# Designing a helical minibinder against HisH

A tryptophan on a β-strand marked the binding site on HisH, a subunit of imidazole glycerol phosphate synthase from Aquifex aeolus. Aromatic and aliphatic side chains shared the strands with it, while nearby helices and loops supplied many charged groups.

Target sequence: MRTVVIDYGMGNLRSVSKALEAVGFPEVVVSNDYRVASEADVLVLPGVGAFGDAMKNLEELNLVSVIRRHIEKGKPFLGICLGLQLLFEKSYEHGEHRGLGILKGEVILLPLGVKIPHIGWNQLWFKKESEILEGLKEGDFVYFVHSYRVVPEDESVVLTKTDYGEYFVSSIELDNVVAFQFHPEKSQKKGLKLLENFKRKAEKLTT

Starting sequence of the 64-residue binder: DEEEEEDEALEELMFRLDEEYEEAMEEAERAGASEEVKRRIYEIYEAVFEDLVDEFIERYARRR

Here is the predicted structure of the unmutated complex.
Amino acid sequence: MRTVVIDYGMGNLRSVSKALEAVGFPEVVVSNDYRVASEADVLVLPGVGAFGDAMKNLEELNLVSVIRRHIEKGKPFLGICLGLQLLFEKSYEHGEHRGLGILKGEVILLPLGVKIPHIGWNQLWFKKESEILEGLKEGDFVYFVHSYRVVPEDESVVLTKTDYGEYFVSSIELDNVVAFQFHPEKSQKKGLKLLENFKRKAEKLTT
Amino acid sequence: DEEEEEDEALEELMFRLDEEYEEAMEEAERAGASEEVKRRIYEIYEAVFEDLVDEFIERYARRR
């Protein structure tokens, strides 16, 4: 099972690739090459920074169609932080930018009255049953660092929510697509458990 | 066991680091620190946090 961590020039991917290896992913490749990504069994879309810059970079690297086709074929996909946000149709971060359009909805700023960015440990509250949440409990802490949040049109994709001024969507799951607003690679034992659970899901989808 | 206690100590250290960062940032804000100084405080915190993340991942990998 070959896993490609997409390197589109935004973020530190070392911890992501190390965490995937540590939970037992057998072959983890970091690449910006669309040909390498097109052959992947599993795609991981990480990232930090501005939504518009990320979409521009993905377009210039010919990765947008590769990601869409991978998901369309039912192959396992994991989005992390910015990688969750990019799945949506549109973001209002520094203007208006179109995303991958995998999920209907938009990306907007965290509510007024809280410290932005949201940096630190915060809790997960479950919205549906999933193998992704096995071994976790309501209220488990994970590590956040973000200024924007997703607002899905379809509530059924919501896996978890987190309270920060008001409740926001902290993770989603739709068939083969899983994505987290937090950083599981930086969330210690519970974060690594989430990645291990995704590995089990990915193994089922690829065999 | 001793490795589980060490993992718990590392986890507690990462939580305490976050608390110390929040305190340092609040003090900098009260002192009227520039955006450059506040960015430097975050960069120091981030560097230490990332080292602890790497340590946790390496320890987890050894136990598998």

All structures and binding outcomes below came from computed predictions of the interface, not from measurements.

At the start, the binder's first helix lay against the target's Trp121, Phe141 and Gln188. Its second helix ran from the target's Ile119 and Tyr143, past Lys186, to the helices bearing Lys18 and Leu192. Each design was made from, and compared with, the best one so far, called the reference.

## F15W and D18I

For F15W with D18I, the model expected binding to rise sharply. Both positions lay in the binder's first helix. Trp15 kept the phenylalanine's contacts with the target's Trp121 and Phe141 and added a hydrogen bond to Gln188, something a phenyl ring has no polar group to offer. Binder Asp18 had rested on target Trp121, and Ile18 reached Gly120 and Tyr143 as well.

Replacing a carboxylate with hydrocarbon probably suited this aromatic surface, although neither substitution was tested alone. Binder Glu11 also gained a backbone hydrogen bond with target Gln188, while binder Glu22 lost its salt bridge to Lys115. This design became the reference.

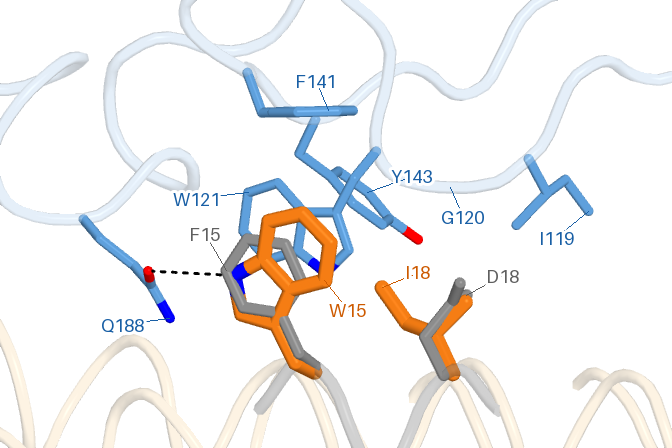
F15W and D18I near target Trp121, Phe141, Tyr143 and Gln188, with old side chains in gray, new ones in orange and target residues in blue. Each close-up shows one of several predicted models, with close polar atoms joined by dashes; some don't hold up in repeat predictions, and the text doesn't count them.

## Y21I and I57Y

Y21I with I57Y left the binder's predicted hold on the target much looser than that of the reference. Binder Tyr21 had lain against target Ile119, and binder Ile57 against Ser15, Lys18 and Ala19 of a target helix. The variant could not be placed reliably, so its contacts were unknown. Tyrosine may have been too long for the space at 57, but losing the ring at 21 could also have mattered. Neither substitution was kept.

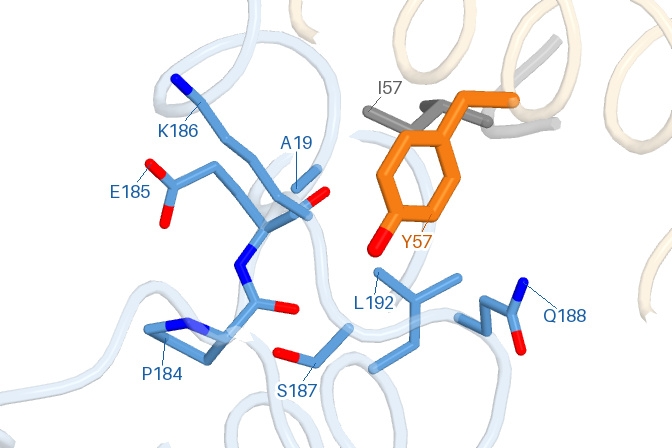
I57Y, with the variant laid onto the reference pose, near target Ala19, Glu185, Lys186 and Leu192.

## E50L and F56M

As a result of E50L and F56M, much predicted affinity was lost. In the binder's second helix, Glu50 had formed a salt bridge with target Lys186, and Phe56 had covered the target's Gln188, Lys189 and Leu192. No trustworthy arrangement emerged for the variant. Leucine cannot pair with a charge, and flexible methionine lacks a broad, flat face, so either change could have been responsible. The reference stood.

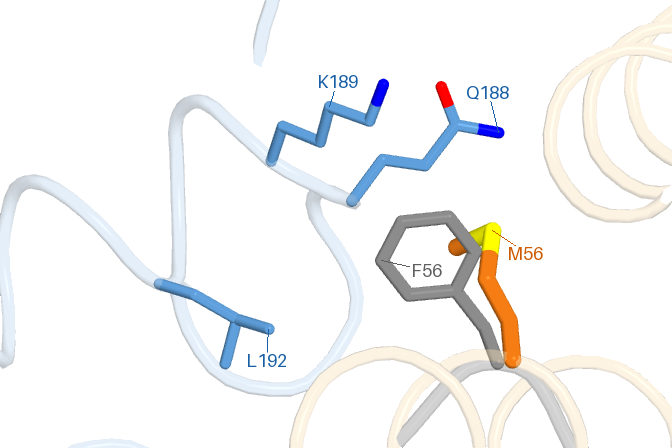
F56M, superimposed on the reference pose, beside target Gln188, Lys189 and Leu192.

## E46D and F56L

In the variant with E46D and F56L, the binder's modelled hold was far weaker. Binder position 46 made no lasting contact as either acid. Leu56 still touched target Gln188 but no longer reached Lys189 or Leu192. The binder shifted, separating its Ile18 from target Gly120 and breaking the hydrogen bond from its Tyr45 to target Tyr143. The smaller side chain at 56 seemed the likelier cause, and both substitutions were dropped.

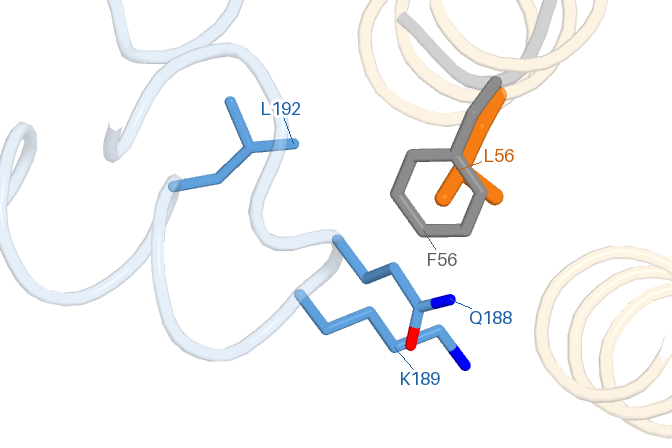
F56L with target Gln188, Lys189 and Leu192.

## M14H and F56Q

The variant carrying M14H and F56Q was predicted to bind much worse. Binder Met14 had leaned on target Gln188, whereas His14 hydrogen-bonded to it and touched Trp121. Binder Gln56, like leucine before it, retained only the Gln188 contact.

New links appeared, including a salt bridge from binder Asp7 to target Lys189 and a hydrogen bond from binder Tyr60 to target Glu196. However, the binder's Tyr42, Tyr45 and Phe49 lost their respective contacts with Ile119, Tyr143 and Trp121 on the target's strands. The polar gains apparently did not repay the lost packing, and the design was set aside.

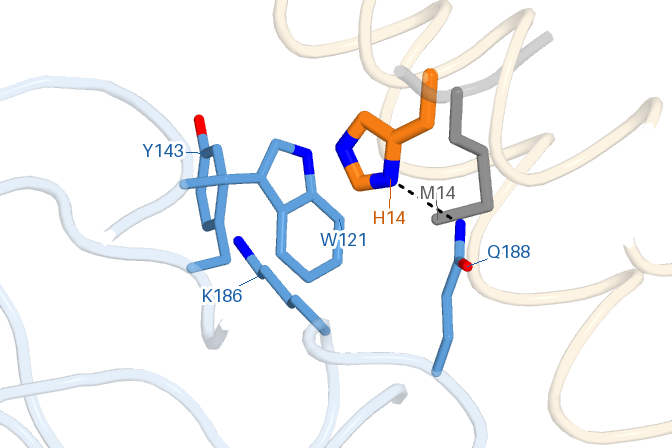
M14H among target Trp121, Tyr143, Lys186 and Gln188.

## W15P and Y60V

For W15P with Y60V, binding was expected to fall. Binder Pro15 touched target Trp121 but gave up the tryptophan's contact with Phe141 and its hydrogen bond to Gln188. Binder Val60 kept target Leu192 but fell short of Ala22, which the tyrosine had reached. The binder's Ile18, Tyr45 and Phe49 also lost contacts with the strands. Both smaller side chains covered less of the target, and proline may have strained the helix too. Neither was carried forward.

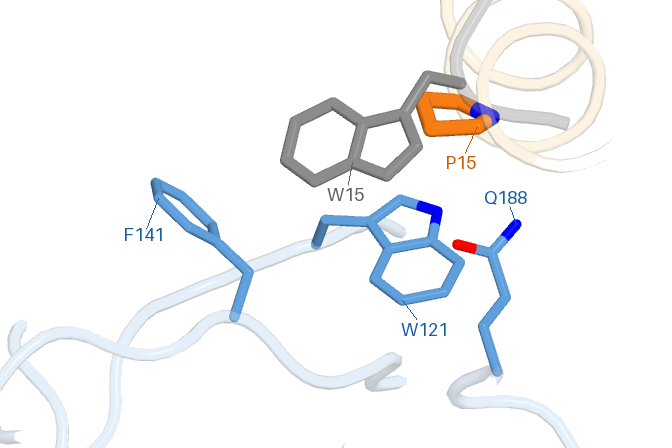
W15P beside target Trp121, Phe141 and Gln188.

## W15L and Y21H

W15L with Y21H left the computed hold looser than in the reference. Binder Leu15 retained target Trp121 but lost Phe141 and the Gln188 hydrogen bond, while binder His21 met target Ile119 as the tyrosine had. Salt bridges formed from binder Glu46 and Asp51 to target Lys186 and Arg14, respectively, and binder Tyr45 lost its hydrogen bond. Reduced coverage at 15 or a more polar ring against Ile119 could explain the decline. The reference was retained.

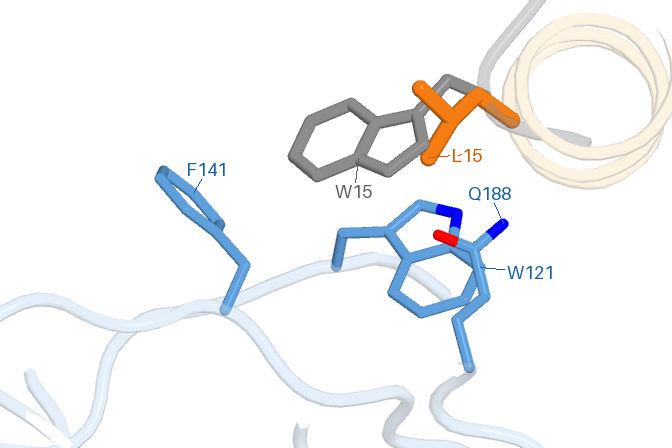
W15L beside target Trp121, Phe141 and Gln188.

## W15I and Y42I

With W15I and Y42I, predicted affinity was neither appreciably gained nor lost. Binder Ile15, like proline and leucine, touched only target Trp121. In the second helix, Ile42 kept the tyrosine's contact with target Ile119 and added Pro117. Better nonpolar packing at 42 may have offset a loss at 15, or isoleucine may simply have been tolerated at 15. The design did not replace the reference.

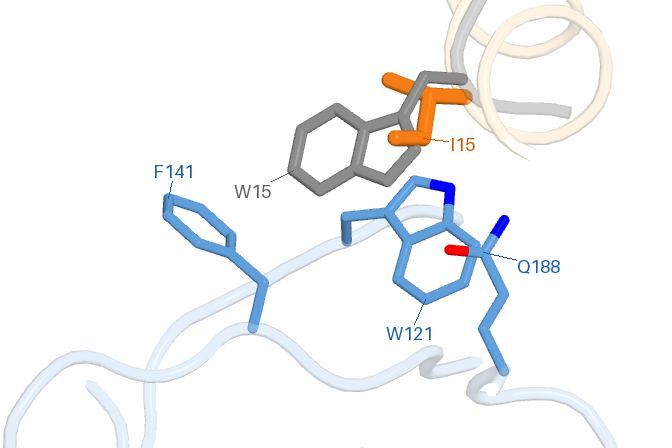
W15I beside target Trp121, Phe141 and Gln188.

## I57A and R64P

In the variant with I57A and R64P, the predicted hold was much weaker. Binder Ile57 had fitted against the target's Ser15, Lys18 and Ala19. The binder's terminal Arg64 had touched target Ala22 and hydrogen-bonded to its backbone, though it sat near the like-charged Lys199. The variant's position was too uncertain to show contacts. Alanine presumably left a gap, and proline could not donate the hydrogen bond. Both were discarded.

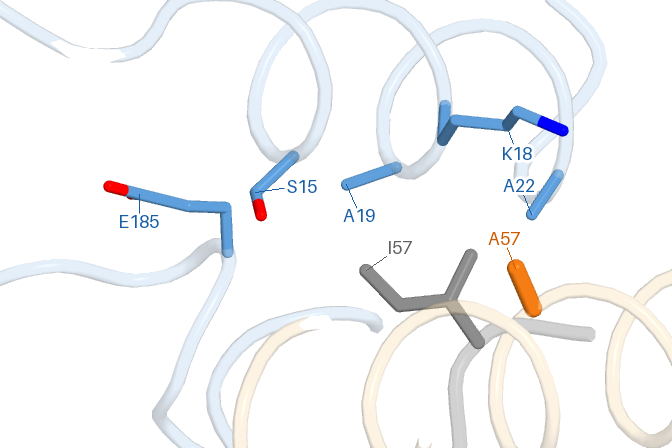
I57A, overlaid on the reference pose, near target Ser15, Lys18, Ala19 and Ala22.

## V53W and Y60I

The variant bearing V53W and Y60I was computed to bind far worse. Binder Val53 had sat against target Lys186, and binder Tyr60 had spanned the target's Ala22 and Leu192. The model found no dependable placement for this design. Tryptophan may have crowded the Lys186 loop, and isoleucine may have lacked the tyrosine's reach, but the effects could not be separated. The reference stayed.

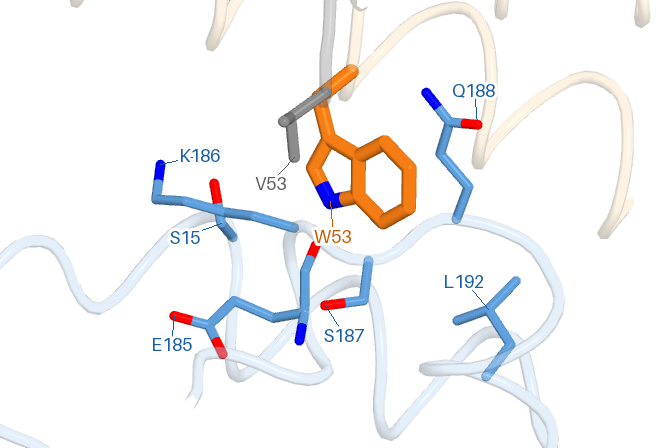
V53W, laid onto the reference pose, near target Ser15, Glu185, Lys186 and Gln188.

## Y42F and E46N

For Y42F with E46N, the model expected binding to rise. Binder Phe42 stayed on target Ile119 and also contacted Val145. Binder Asn46 only grazed target Tyr143, where the glutamate had had no steady partner. Removing the hydroxyl at 42 plausibly let the ring settle against the aliphatic patch, though removing the charge at 46 may have contributed.

The gain came despite the loss of binder Ile18's contact with target Gly120 and binder Tyr45's hydrogen bond to target Tyr143, suggesting that neither was essential. This design, which also carried F15W and D18I, became the reference.

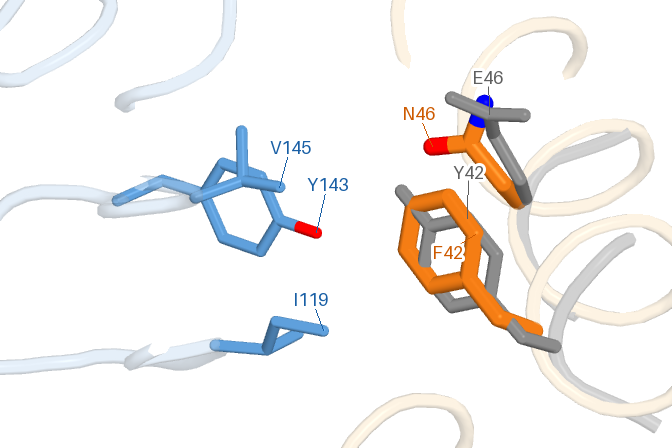
Y42F and E46N with target Ile119, Tyr143 and Val145.

## E22N and E29R

E22N with E29R left the predicted hold about as it was in the new reference. Binder Glu22 had just brushed target Ile119, and Asn22 hydrogen-bonded to that residue's backbone. Binder Glu29 had formed a salt bridge with target Lys115, whereas Arg29 put a positive charge beside it. These effects may have cancelled, or both may have been small. Neither substitution was adopted.

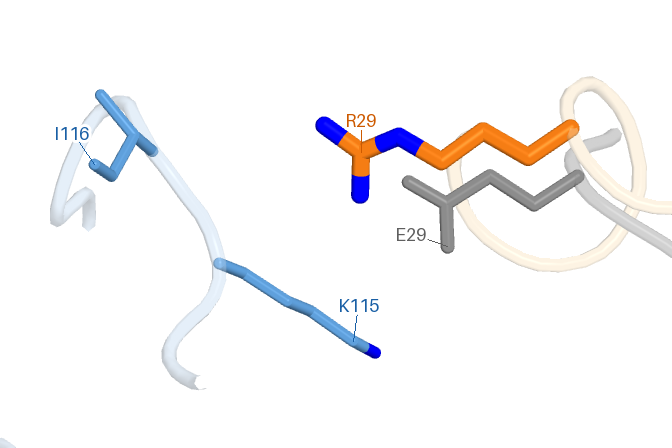
E29R near target Lys115 and Ile116.

## D7Q and F42S

As a result of D7Q and F42S, a great deal of modelled affinity was lost. Binder Gln7 made fuller contact with target Lys189 than the aspartate had, but binder Ser42 lost both Ile119 and Val145. Target Lys115 also exchanged its salt bridges with binder Glu26 and Glu29 for one with Glu22. A small polar residue probably left bare the patch that tyrosine, isoleucine and phenylalanine had each reached. The design was not kept.

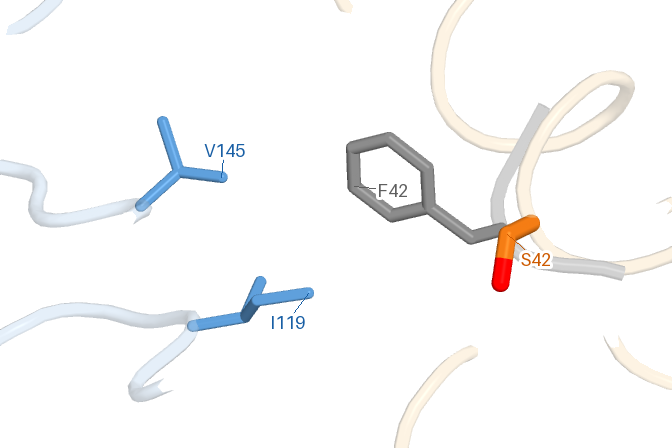
F42S opposite target Ile119 and Val145.

## E5A and E29R

In the variant with E5A and E29R, the binder's expected hold was essentially unchanged. Binder position 5 had no persistent contact before or after, and Arg29 again replaced the salt bridge to target Lys115 with a like charge. With no new contact to compensate this time, the result suggested that this bridge contributed little. The reference remained.

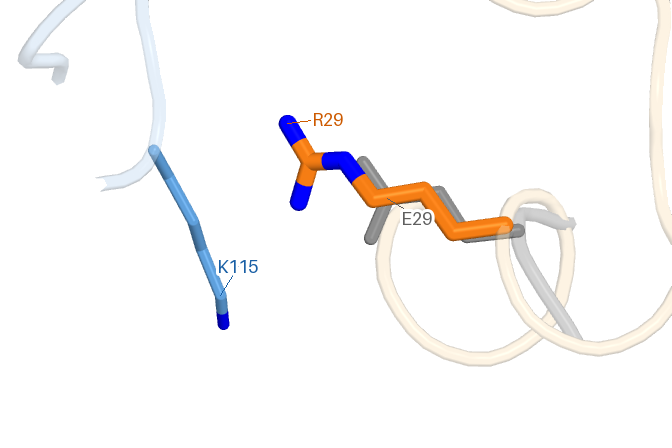
E29R next to target Lys115.

## E50Q and D54S

The variant with E50Q and D54S was predicted to bind much worse. Binder Glu50 had paired with target Lys186 and hydrogen-bonded to Asn12. Neutral Gln50 still touched and hydrogen-bonded to Lys186, but lost the charge pairing and the Asn12 bond. Binder Asp54 had made a salt bridge to target Arg14 and a hydrogen bond to Ser15, and Ser54 maintained neither. These acids, at least as a pair, appeared to matter far more than Glu29, and both stayed in the reference.

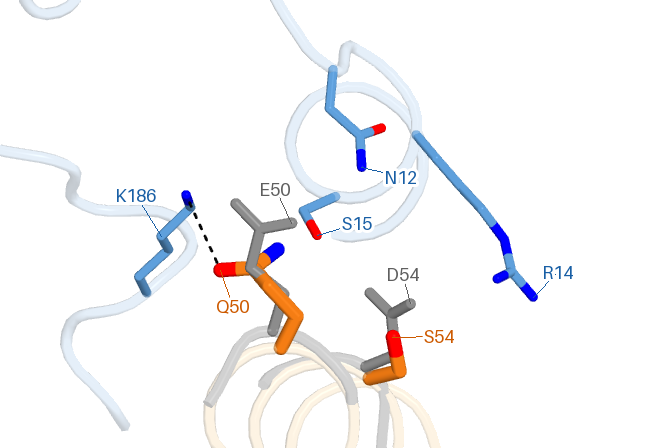
E50Q and D54S with target Asn12, Arg14, Ser15 and Lys186.

## F49L and F56L

For F49L with F56L, the model expected binding to fall steeply. Binder Phe49 had bridged the target's Trp121, Tyr143 and Lys186, while binder Phe56 had covered Gln188, Lys189 and Leu192. No reliable complex was obtained. Leucine preserved hydrophobicity, so ring size and shape probably mattered at one or both positions. Because F56L had already appeared in a much poorer design, the cost of F49L remained unknown. Neither was kept.

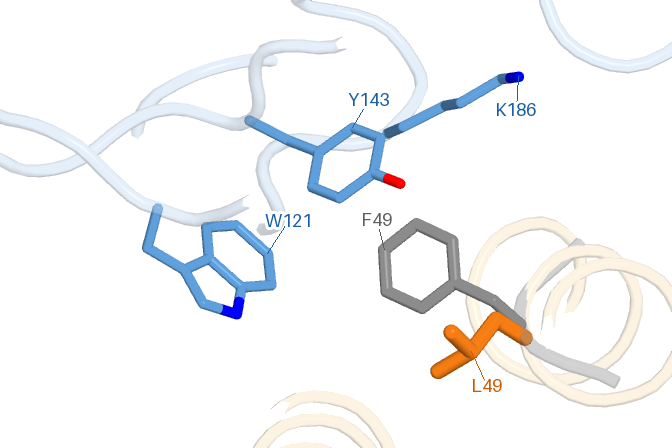
F49L, superimposed on the reference pose, among target Trp121, Tyr143 and Lys186.

## The final design: F15W, D18I, Y42F and E46N

The best design combined these four substitutions and was predicted to bind far better than the start.

Final sequence: DEEEEEDEALEELMWRLIEEYEEAMEEAERAGASEEVKRRIFEIYNAVFEDLVDEFIERYARRR

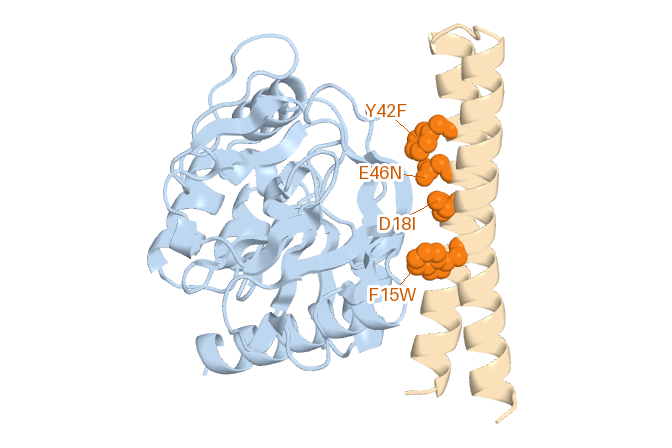
The whole final complex, with the target in pale blue, the binder in pale orange and side chains that differ from the start as orange spheres.

## What HisH wanted from a binder

The predictions favored nonpolar coverage of the target's strands. Binder Trp15, Ile18 and Phe49 gathered around target Trp121, and binder Phe42 covered Ile119 and Val145, although isoleucines at 15 and 42 together did about as well as tryptophan with tyrosine. Along the rest of the second helix, the favored set was compact Val53, aromatic Phe56 and Tyr60 against target Leu192, and branched Ile57 against target Ala19. Acids were preferred at binder positions 50 and 54, facing the target's Lys186 and Arg14, whereas the charge at binder position 29 mattered little.

The predictions argued against replacing binder Phe56, since every design that did so fared much worse. They also disfavored designs that neutralized the acids at 50 and 54, put serine at 42 or proline at 15, added bulk at 53, or made 57 much larger or smaller. Because substitutions always came in pairs, these preferences for single positions remained inferences.